Client: Which surface of the target does this nanobody cover?

The target is an ORF6C domain-containing protein from Limosilactobacillus: MIKSNEIVGKSTGHVAQKKRTRLMAEMVTSIDELDTRVTSLEDTMRINGTQEYKIHEKGKASVMKVLGGKDTPAYKKLGRKVFSAIWSEFKHYFDIPRYNELPAKRFKDGLKFVETWHTKQELLMNIEELNKGVSND

The starting nanobody, numbered sequentially rather than by an antibody scheme, is: QVQLQESGGGLVQAGGSLRLSCAASGYIDIIDSMGWYRQAPGKEREFVAAITDDGSEFYADSVKGRFTISRDNAKNTVYLQMNSLKPEDTAVYYCAALHYSGDGLNYWGQGTQVTVSS

The predicted pose of the binder on its target:
Amino acid sequence: MIKSNEIVGKSTGHVAQKKRTRLMAEMVTSIDELDTRVTSLEDTMRINGTQEYKIHEKGKASVMKVLGGKDTPAYKKLGRKVFSAIWSEFKHYFDIPRYNELPAKRFKDGLKFVETWHTKQELLMNIEELNKGVSND
Amino acid sequence: QVQLQESGGGLVQAGGSLRLSCAASGYIDIIDSMGWYRQAPGKEREFVAAITDDGSEFYADSVKGRFTISRDNAKNTVYLQMNSLKPEDTAVYYCAALHYSGDGLNYWGQGTQVTVSS
């Protein structure tokens, strides 16, 4: 019942090389699997509460600069519209349904977007006209 | 020219509760949001919770479900209800108020010590 001579044990160097090649292949496969898992986690992580607060407050600050403060005619008349505009534009730019669903790896891009945000020209002209009435008096 | 007065810190057993208060005075019309940061020895100051003038609440992930922020607009006071406290919550807690100027400047209280013993 013993198959004795089909396995010629004279290729010990060859067998060792095959084992080493197999171990290297298994290591490469394990590295690839880990890389896939890390990439998937990075792609699915969303910004945390601290990051959410930072983006929210920087966006409000940018809107408030555009409106000229909460005591201006533009804030009173157009405030809701300008606040809606920055968040609508944010969501469209990042292709997300809510700003707090921003991927964590895009946090710096999100922060830059709100920090450098400016309203569209039509709305800007309306803001300036409303606030000019106070100054022209 | 906003002054922040914290109170309510102290020593508490793990699993216990504390309520922090922060009263704002001075030129408070310019405040957009109020909240809490904390700093443990040897660590950077970290965000804990904030509440905006429109009532939106924000929490650090480490405190969600355990801490609740609230605001009494008539008293210009913000409260932090801290439940299920853990030793890792031990820190100096700072009240902060964000100004409407858009400069990103916060007004800071002097801090109150919270110590959670196991």

Consultant: It covers a mostly helical stretch, from target Asn48 to Asp71. Binder Phe47, Ala50 and Phe58 gather around target Tyr53, while the CDR loops reach target Glu57, Lys60 and Lys70. All structures and outcomes here are computed predictions, untested by experiment.

Client: Binder Asp53 forms a salt bridge with target Lys60, and binder Ser101 grazes target Lys65. Which way does binding move with Asp53→Trp and Ser101→Gly?

Consultant: Predicted binding deteriorates, so the start remains the parent sequence. No reliable pose emerges; trading a charge pair for a bulky ring may contribute.

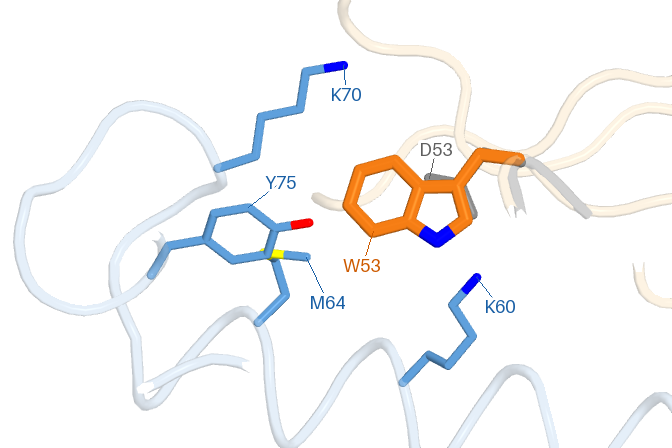
Asp53→Trp near target Lys60 and Lys70, with the old side chain gray, the new one orange and target residues blue. In every panel, a dashed line is a polar contact in that particular model; the text goes by what most predictions agree on, which may be fewer bonds.

Client: Is complex formation favoured by Ala50→Ser, Tyr59→Gln and Ser101→Leu? The alanine rests against target Tyr53, the tyrosine skims target Gly49 and Thr50, and the serine grazes target Lys65.

Consultant: It is strongly disfavoured in the prediction, with no dependable placement. A hydroxyl may suit the target's ring less well than alanine's methyl.

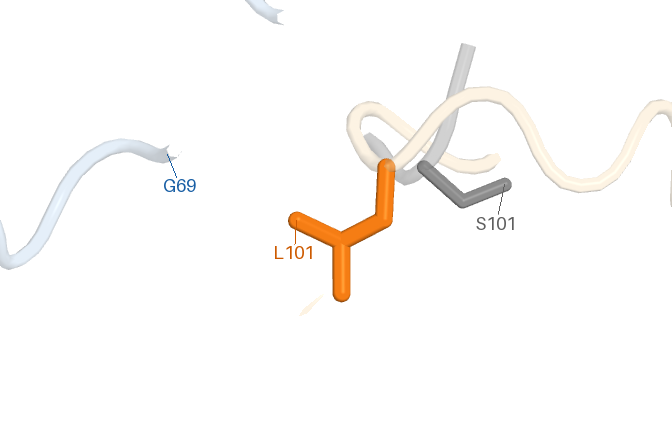
Ser101→Leu near target Gly69.

Client: Do Tyr59→Pro and Gly104→Lys make a stronger binder? That tyrosine only skims the target, and the glycine has no lasting contact.

Consultant: No, it is predicted to be much weaker, with no settled pose. Contacts don't explain this, though proline could distort the binder's strand.

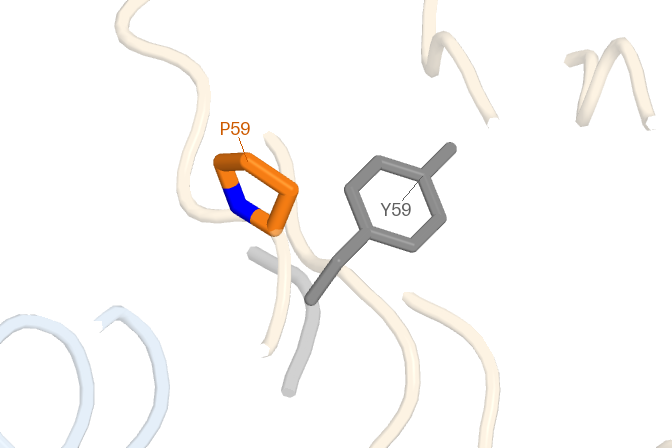
Tyr59→Pro, with no target residue close enough to draw.

Client: Binder Ser33 hydrogen-bonds to target Tyr53 and Glu57. Does Ser33→Asn, with Ser101→Gly beside target Lys65, leave binding unchanged?

Consultant: No, predicted binding rises greatly, and this design becomes the parent sequence. Binder Asn33 lies against target Tyr53 and hydrogen-bonds to it and target Lys60, while the glycine makes no stable contact. Binder Tyr27 and the Ile31 backbone gain hydrogen bonds to target Asp71 and Lys70, respectively. Binder Asp32 escapes the like charge of target Glu57, though binder Asp53 loses its bridge to target Lys60. The longer amide may seat the loop better, but neither replacement is tested alone.

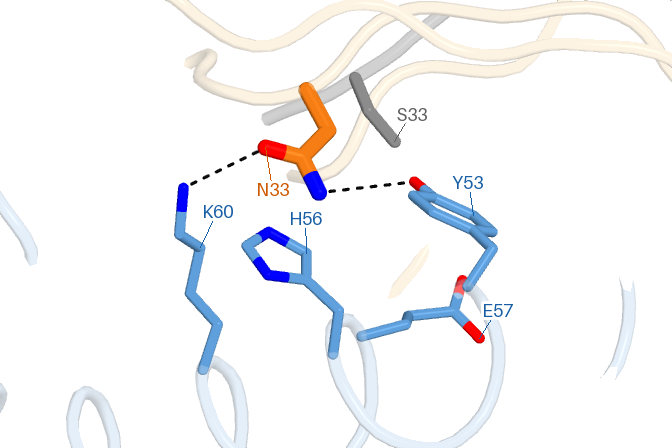
Ser33→Asn among target Tyr53, Glu57 and Lys60.

Client: What happens with Ser56→Asp, Leu98→Glu and Gly101→Ser? None of these positions now touches the target consistently.

Consultant: Modelled binding gets much weaker, and the pose is uncertain. The new glutamate may be repelled by target Glu57.

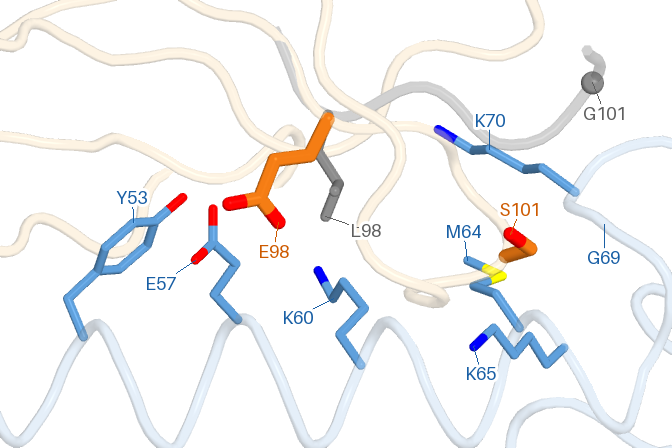
Leu98→Glu and Gly101→Ser near target Glu57, Met64 and Lys65.

Client: Leu98→His and Leu105→Ile also replace residues without lasting contacts. Stronger binder, weaker binder or no change?

Consultant: A much weaker binder, by prediction. The histidine hydrogen-bonds to target Glu57, and binder Asp53 regains target Lys60. However, hydrogen bonds from binder Tyr27, Ile31 and Asn33 to target Asp71, Lys70 and Lys60 disappear, probably outweighing those gains.

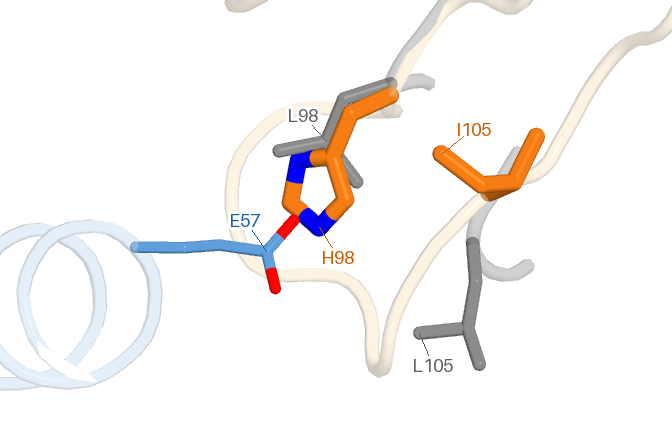
Leu98→His and Leu105→Ile with target Glu57.

Client: Binder Asn33 links target Tyr53 and Lys60, and binder Phe58 covers target Glu52, Tyr53 and His56. Where do Asn33→Tyr and Phe58→Arg take binding?

Consultant: Sharply downward in the prediction, leaving no trustworthy pose. Tyrosine may crowd the site, and arginine may substitute poorly for a flat hydrophobic ring.

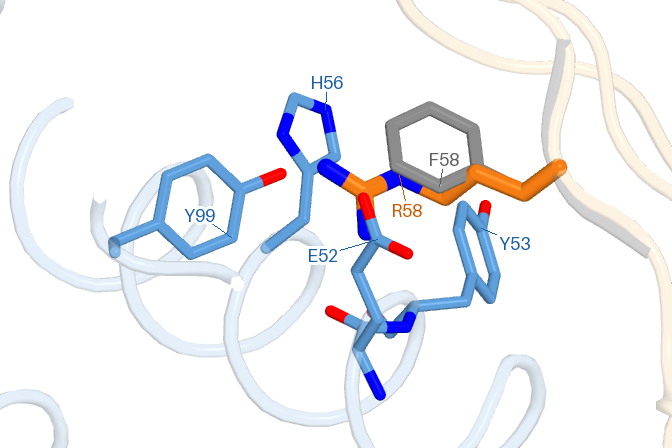
Phe58→Arg beside target Glu52, Tyr53 and His56.

Client: Do Thr52→Tyr and Asp53→Tyr favour the complex? The threonine brushes target His56 and Lys60, and the aspartate now pairs with target Lys70.

Consultant: They are predicted to disfavour it heavily. No clear arrangement appears, perhaps because two large rings arrive as a salt bridge goes.

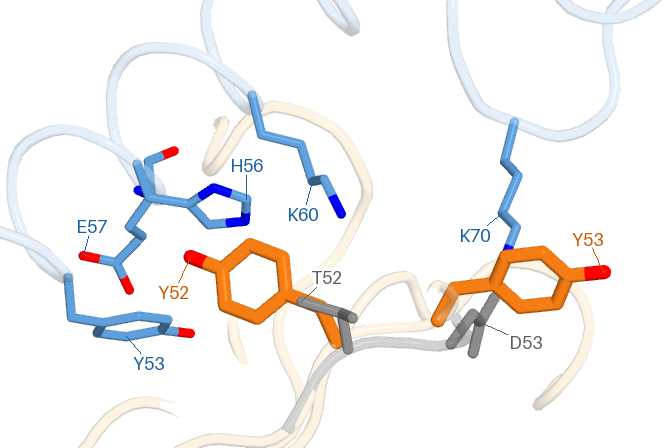
Thr52→Tyr and Asp53→Tyr near target His56, Lys60 and Lys70.

Client: Is a design with Ile31→Asp, Phe58→Leu and Asn106→Asp stronger than the parent sequence? The isoleucine's backbone bonds to target Lys70, the phenylalanine covers the target's Tyr53 patch, and the asparagine hydrogen-bonds to target Glu57.

Consultant: No, it is computed to be far weaker and cannot be placed reliably. Binder Asp106 may repel target Glu57, and leucine offers less packing surface.

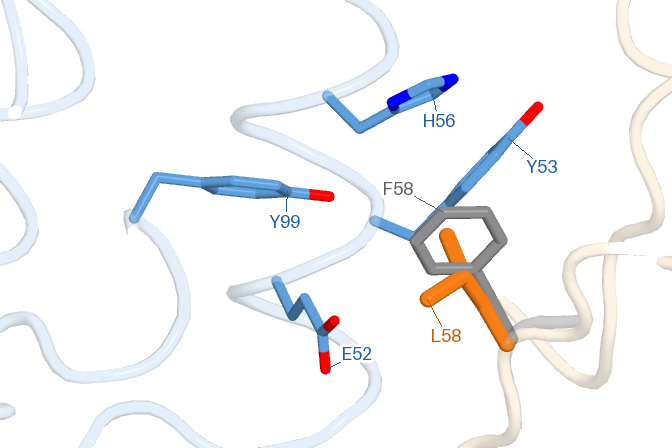
Phe58→Leu beside target Glu52, Tyr53 and His56.

Client: Is binding unchanged by Asn33→Phe, Thr52→Glu and Tyr100→Ser? The asparagine bonds to target Tyr53 and Lys60, the threonine makes glancing contacts, and the tyrosine leans on target Ala61 and Met64.

Consultant: No, expected binding drops steeply, without a convincing pose. Phenylalanine cannot supply the amide's hydrogen bonds, and serine probably sacrifices packing.

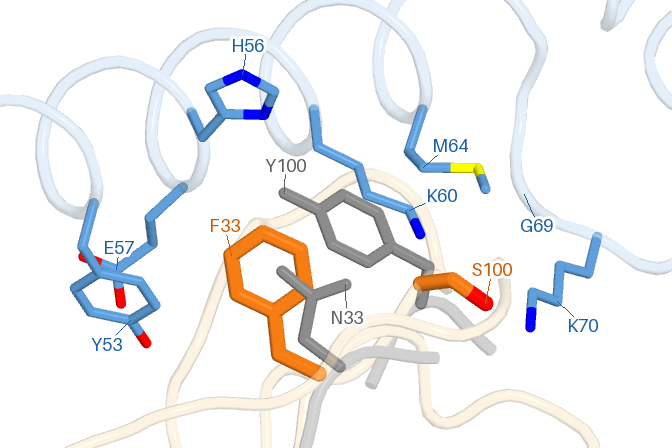
Asn33→Phe and Tyr100→Ser near target Tyr53, Lys60 and Met64.

Client: What if we go with Gly102→Gln, Gly104→Tyr and Asn106→Arg? Only the asparagine has a steady partner, target Glu57.

Consultant: Predicted binding improves, making this the parent sequence. The arginine forms a salt bridge with target Glu57. The tyrosine hydrogen-bonds to that glutamate and rests on it and target Ala61, while the glutamine grazes target Lys65, Gly68 and Asn136. Charge pairing and added packing plausibly help, though their shares are unknown.

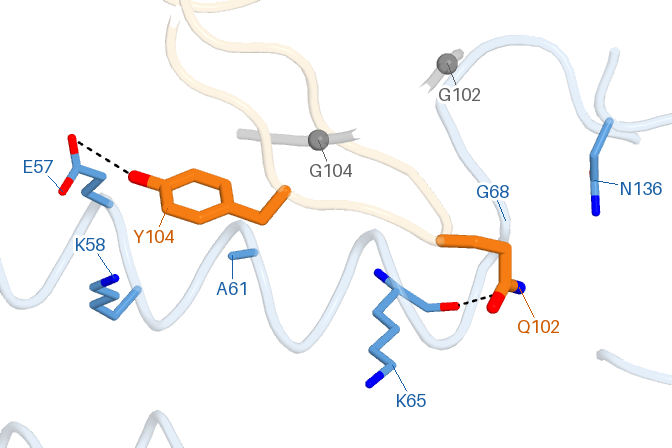
Gly104→Tyr and Gly102→Gln near target Glu57, Ala61 and Lys65.

Client: How would you classify Ile31→Val, Ala50→Asp and Tyr100→Phe? The isoleucine's backbone holds target Lys70, the alanine meets target Tyr53, and the tyrosine spans target Lys60, Ala61 and Met64.

Consultant: As a much weaker predicted binder, with its placement unresolved. Burying a charge against target Tyr53 is one plausible cause.

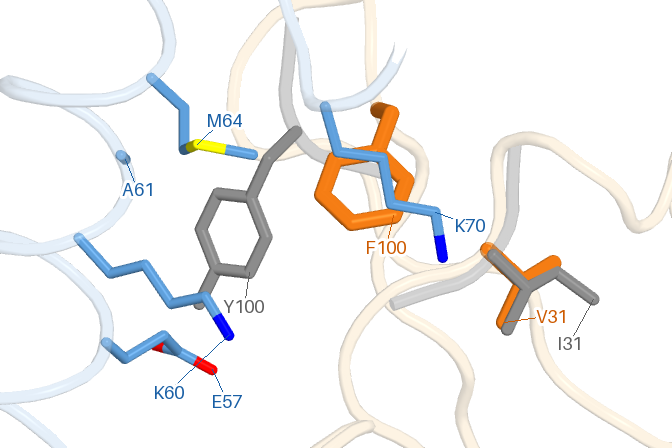
Tyr100→Phe and Ile31→Val near target Lys60, Met64 and Lys70.

Client: In which direction do Ala50→Gly and Gly101→Glu move binding? The alanine sits on target Tyr53, and the glycine skims target Met64, Lys65, Gly68 and Gly69.

Consultant: Computed binding deteriorates greatly, and no firm pose remains. Losing the methyl may leave a gap, while glutamate may crowd the target's loop.

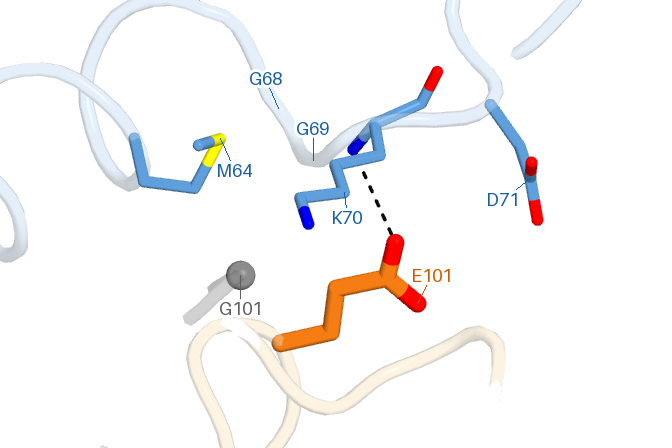
Gly101→Glu near target Met64, Gly69 and Asp71.

Client: Is the complex favoured by Phe58→His and Gln102→Trp? The phenylalanine covers target Glu52, Tyr53 and His56; the glutamine lightly meets target Lys65, Gly68 and Asn136.

Consultant: It is strongly disfavoured as modelled, with no credible pose. All three designs replacing binder Phe58 fare poorly, suggesting its hydrophobic ring matters, although each carries other changes.

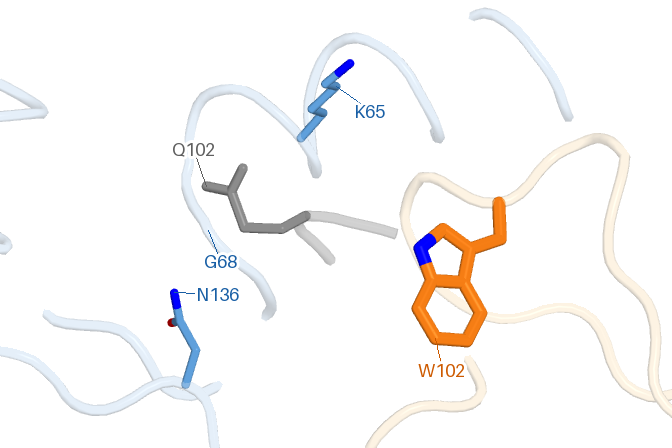
Gln102→Trp near target Lys65, Gly68 and Asn136.

Client: Do Ile30→Ser and Tyr104→Ile give a stronger binder? Binder Ile30 has no regular partner, while the tyrosine engages target Glu57 and Ala61.

Consultant: Yes, it is predicted to be stronger and becomes the parent sequence. The serine brushes target Lys70 and Asp71. Binder Ile104 keeps the packing on target Ala61, which binder Tyr100 loses, but cannot hydrogen-bond to target Glu57. These contacts don't readily explain the gain.

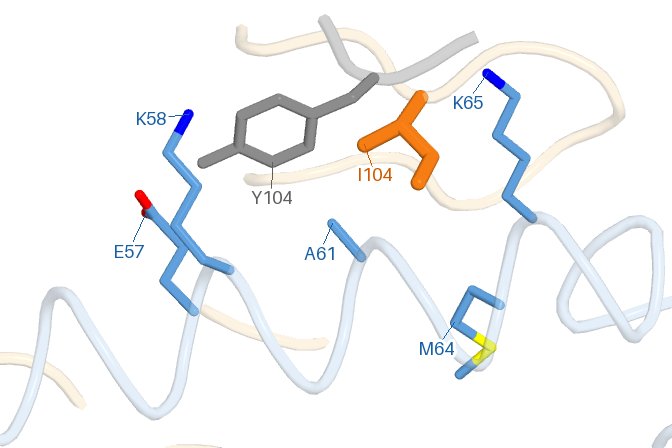
Tyr104→Ile beside target Glu57, Ala61 and Met64.

Client: Does binding hold steady with Asp32→Lys, Leu98→Trp and Arg106→Ser? The aspartate bridges target Lys60 and Lys70, while the leucine now touches target Glu57, the arginine's partner.

Consultant: No, predicted binding falls sharply, with no secure pose. Removing salt bridges and facing two lysines with another positive charge probably both hurt.

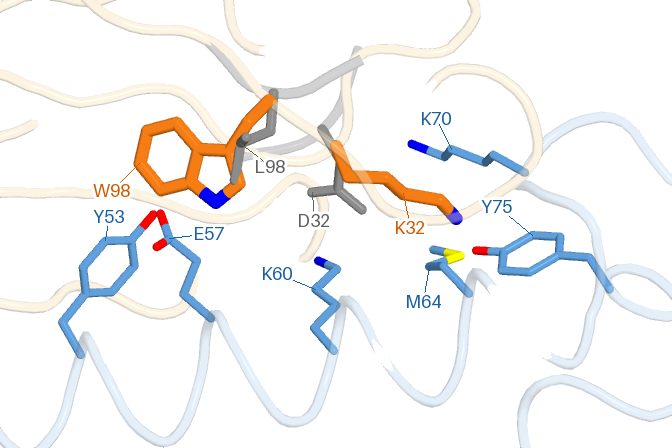
Asp32→Lys and Leu98→Trp near target Glu57, Lys60 and Lys70.

Client: What happens with Tyr27→Lys and Gln102→Asn? The tyrosine now lacks a stable contact, and the glutamine just reaches target Gly68.

Consultant: Modelled binding gets much weaker, and the pose shifts. The lysine finds no steady partner, and the asparagine grazes target Lys10. Binder Asp32 loses target Lys60, and binder Tyr100 loses its backbone hydrogen bond with target Lys70. The effect seems indirect, perhaps through loop shape.

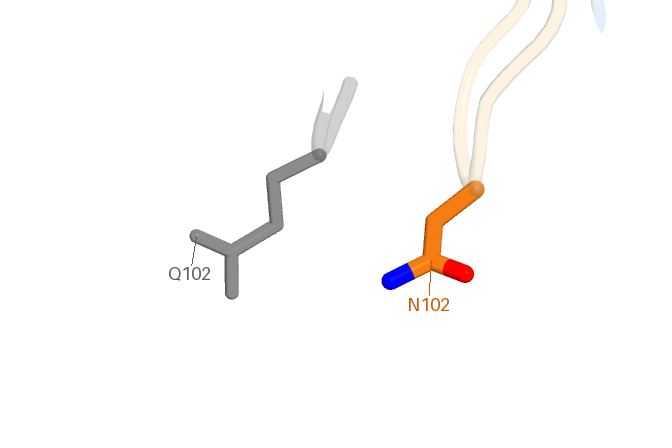
Gln102→Asn, with no target residue close enough to draw.

Client: Which design comes out best overall?

Consultant: The one carrying Ile30→Ser, Ser33→Asn, Ser101→Gly, Gly102→Gln, Gly104→Ile and Asn106→Arg. It is predicted to bind far better than the start, with a confidently modelled interface.

Its sequence is: QVQLQESGGGLVQAGGSLRLSCAASGYIDSIDNMGWYRQAPGKEREFVAAITDDGSEFYADSVKGRFTISRDNAKNTVYLQMNSLKPEDTAVYYCAALHYGQDILRYWGQGTQVTVSS

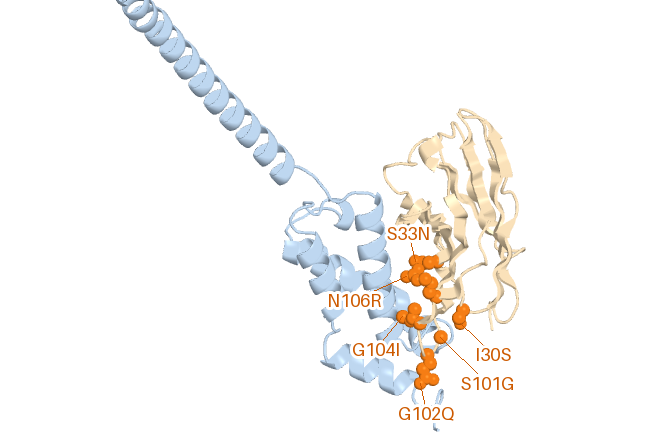
The final complex, with the target pale blue, the binder pale orange and side chains differing from the start as orange spheres.

Client: So what does this target want from a binder?

Consultant: The predictions favour hydrophobic packing flanked by matched charges. Around target Tyr53, that means aromatic binder Phe47 and Phe58, small nonpolar Ala50, and an Asn33 amide that also reaches target Lys60. Acidic binder Asp32 and Asp53 suit the target's Lys60 and Lys70 region, while basic binder Arg106 and nonpolar Leu98 meet target Glu57. Binder Tyr100 and Ile104 cover target Met64 and Ala61, and binder Asp61 holds the edge at target Asn48 and Gly49.

The predictions argue against acids facing target Glu57, a positive charge at binder position 32, large rings at binder positions 33, 52 and 53, and disturbing the backbone bonds to target Lys70. Because every design combines replacements, these preferences remain inferences.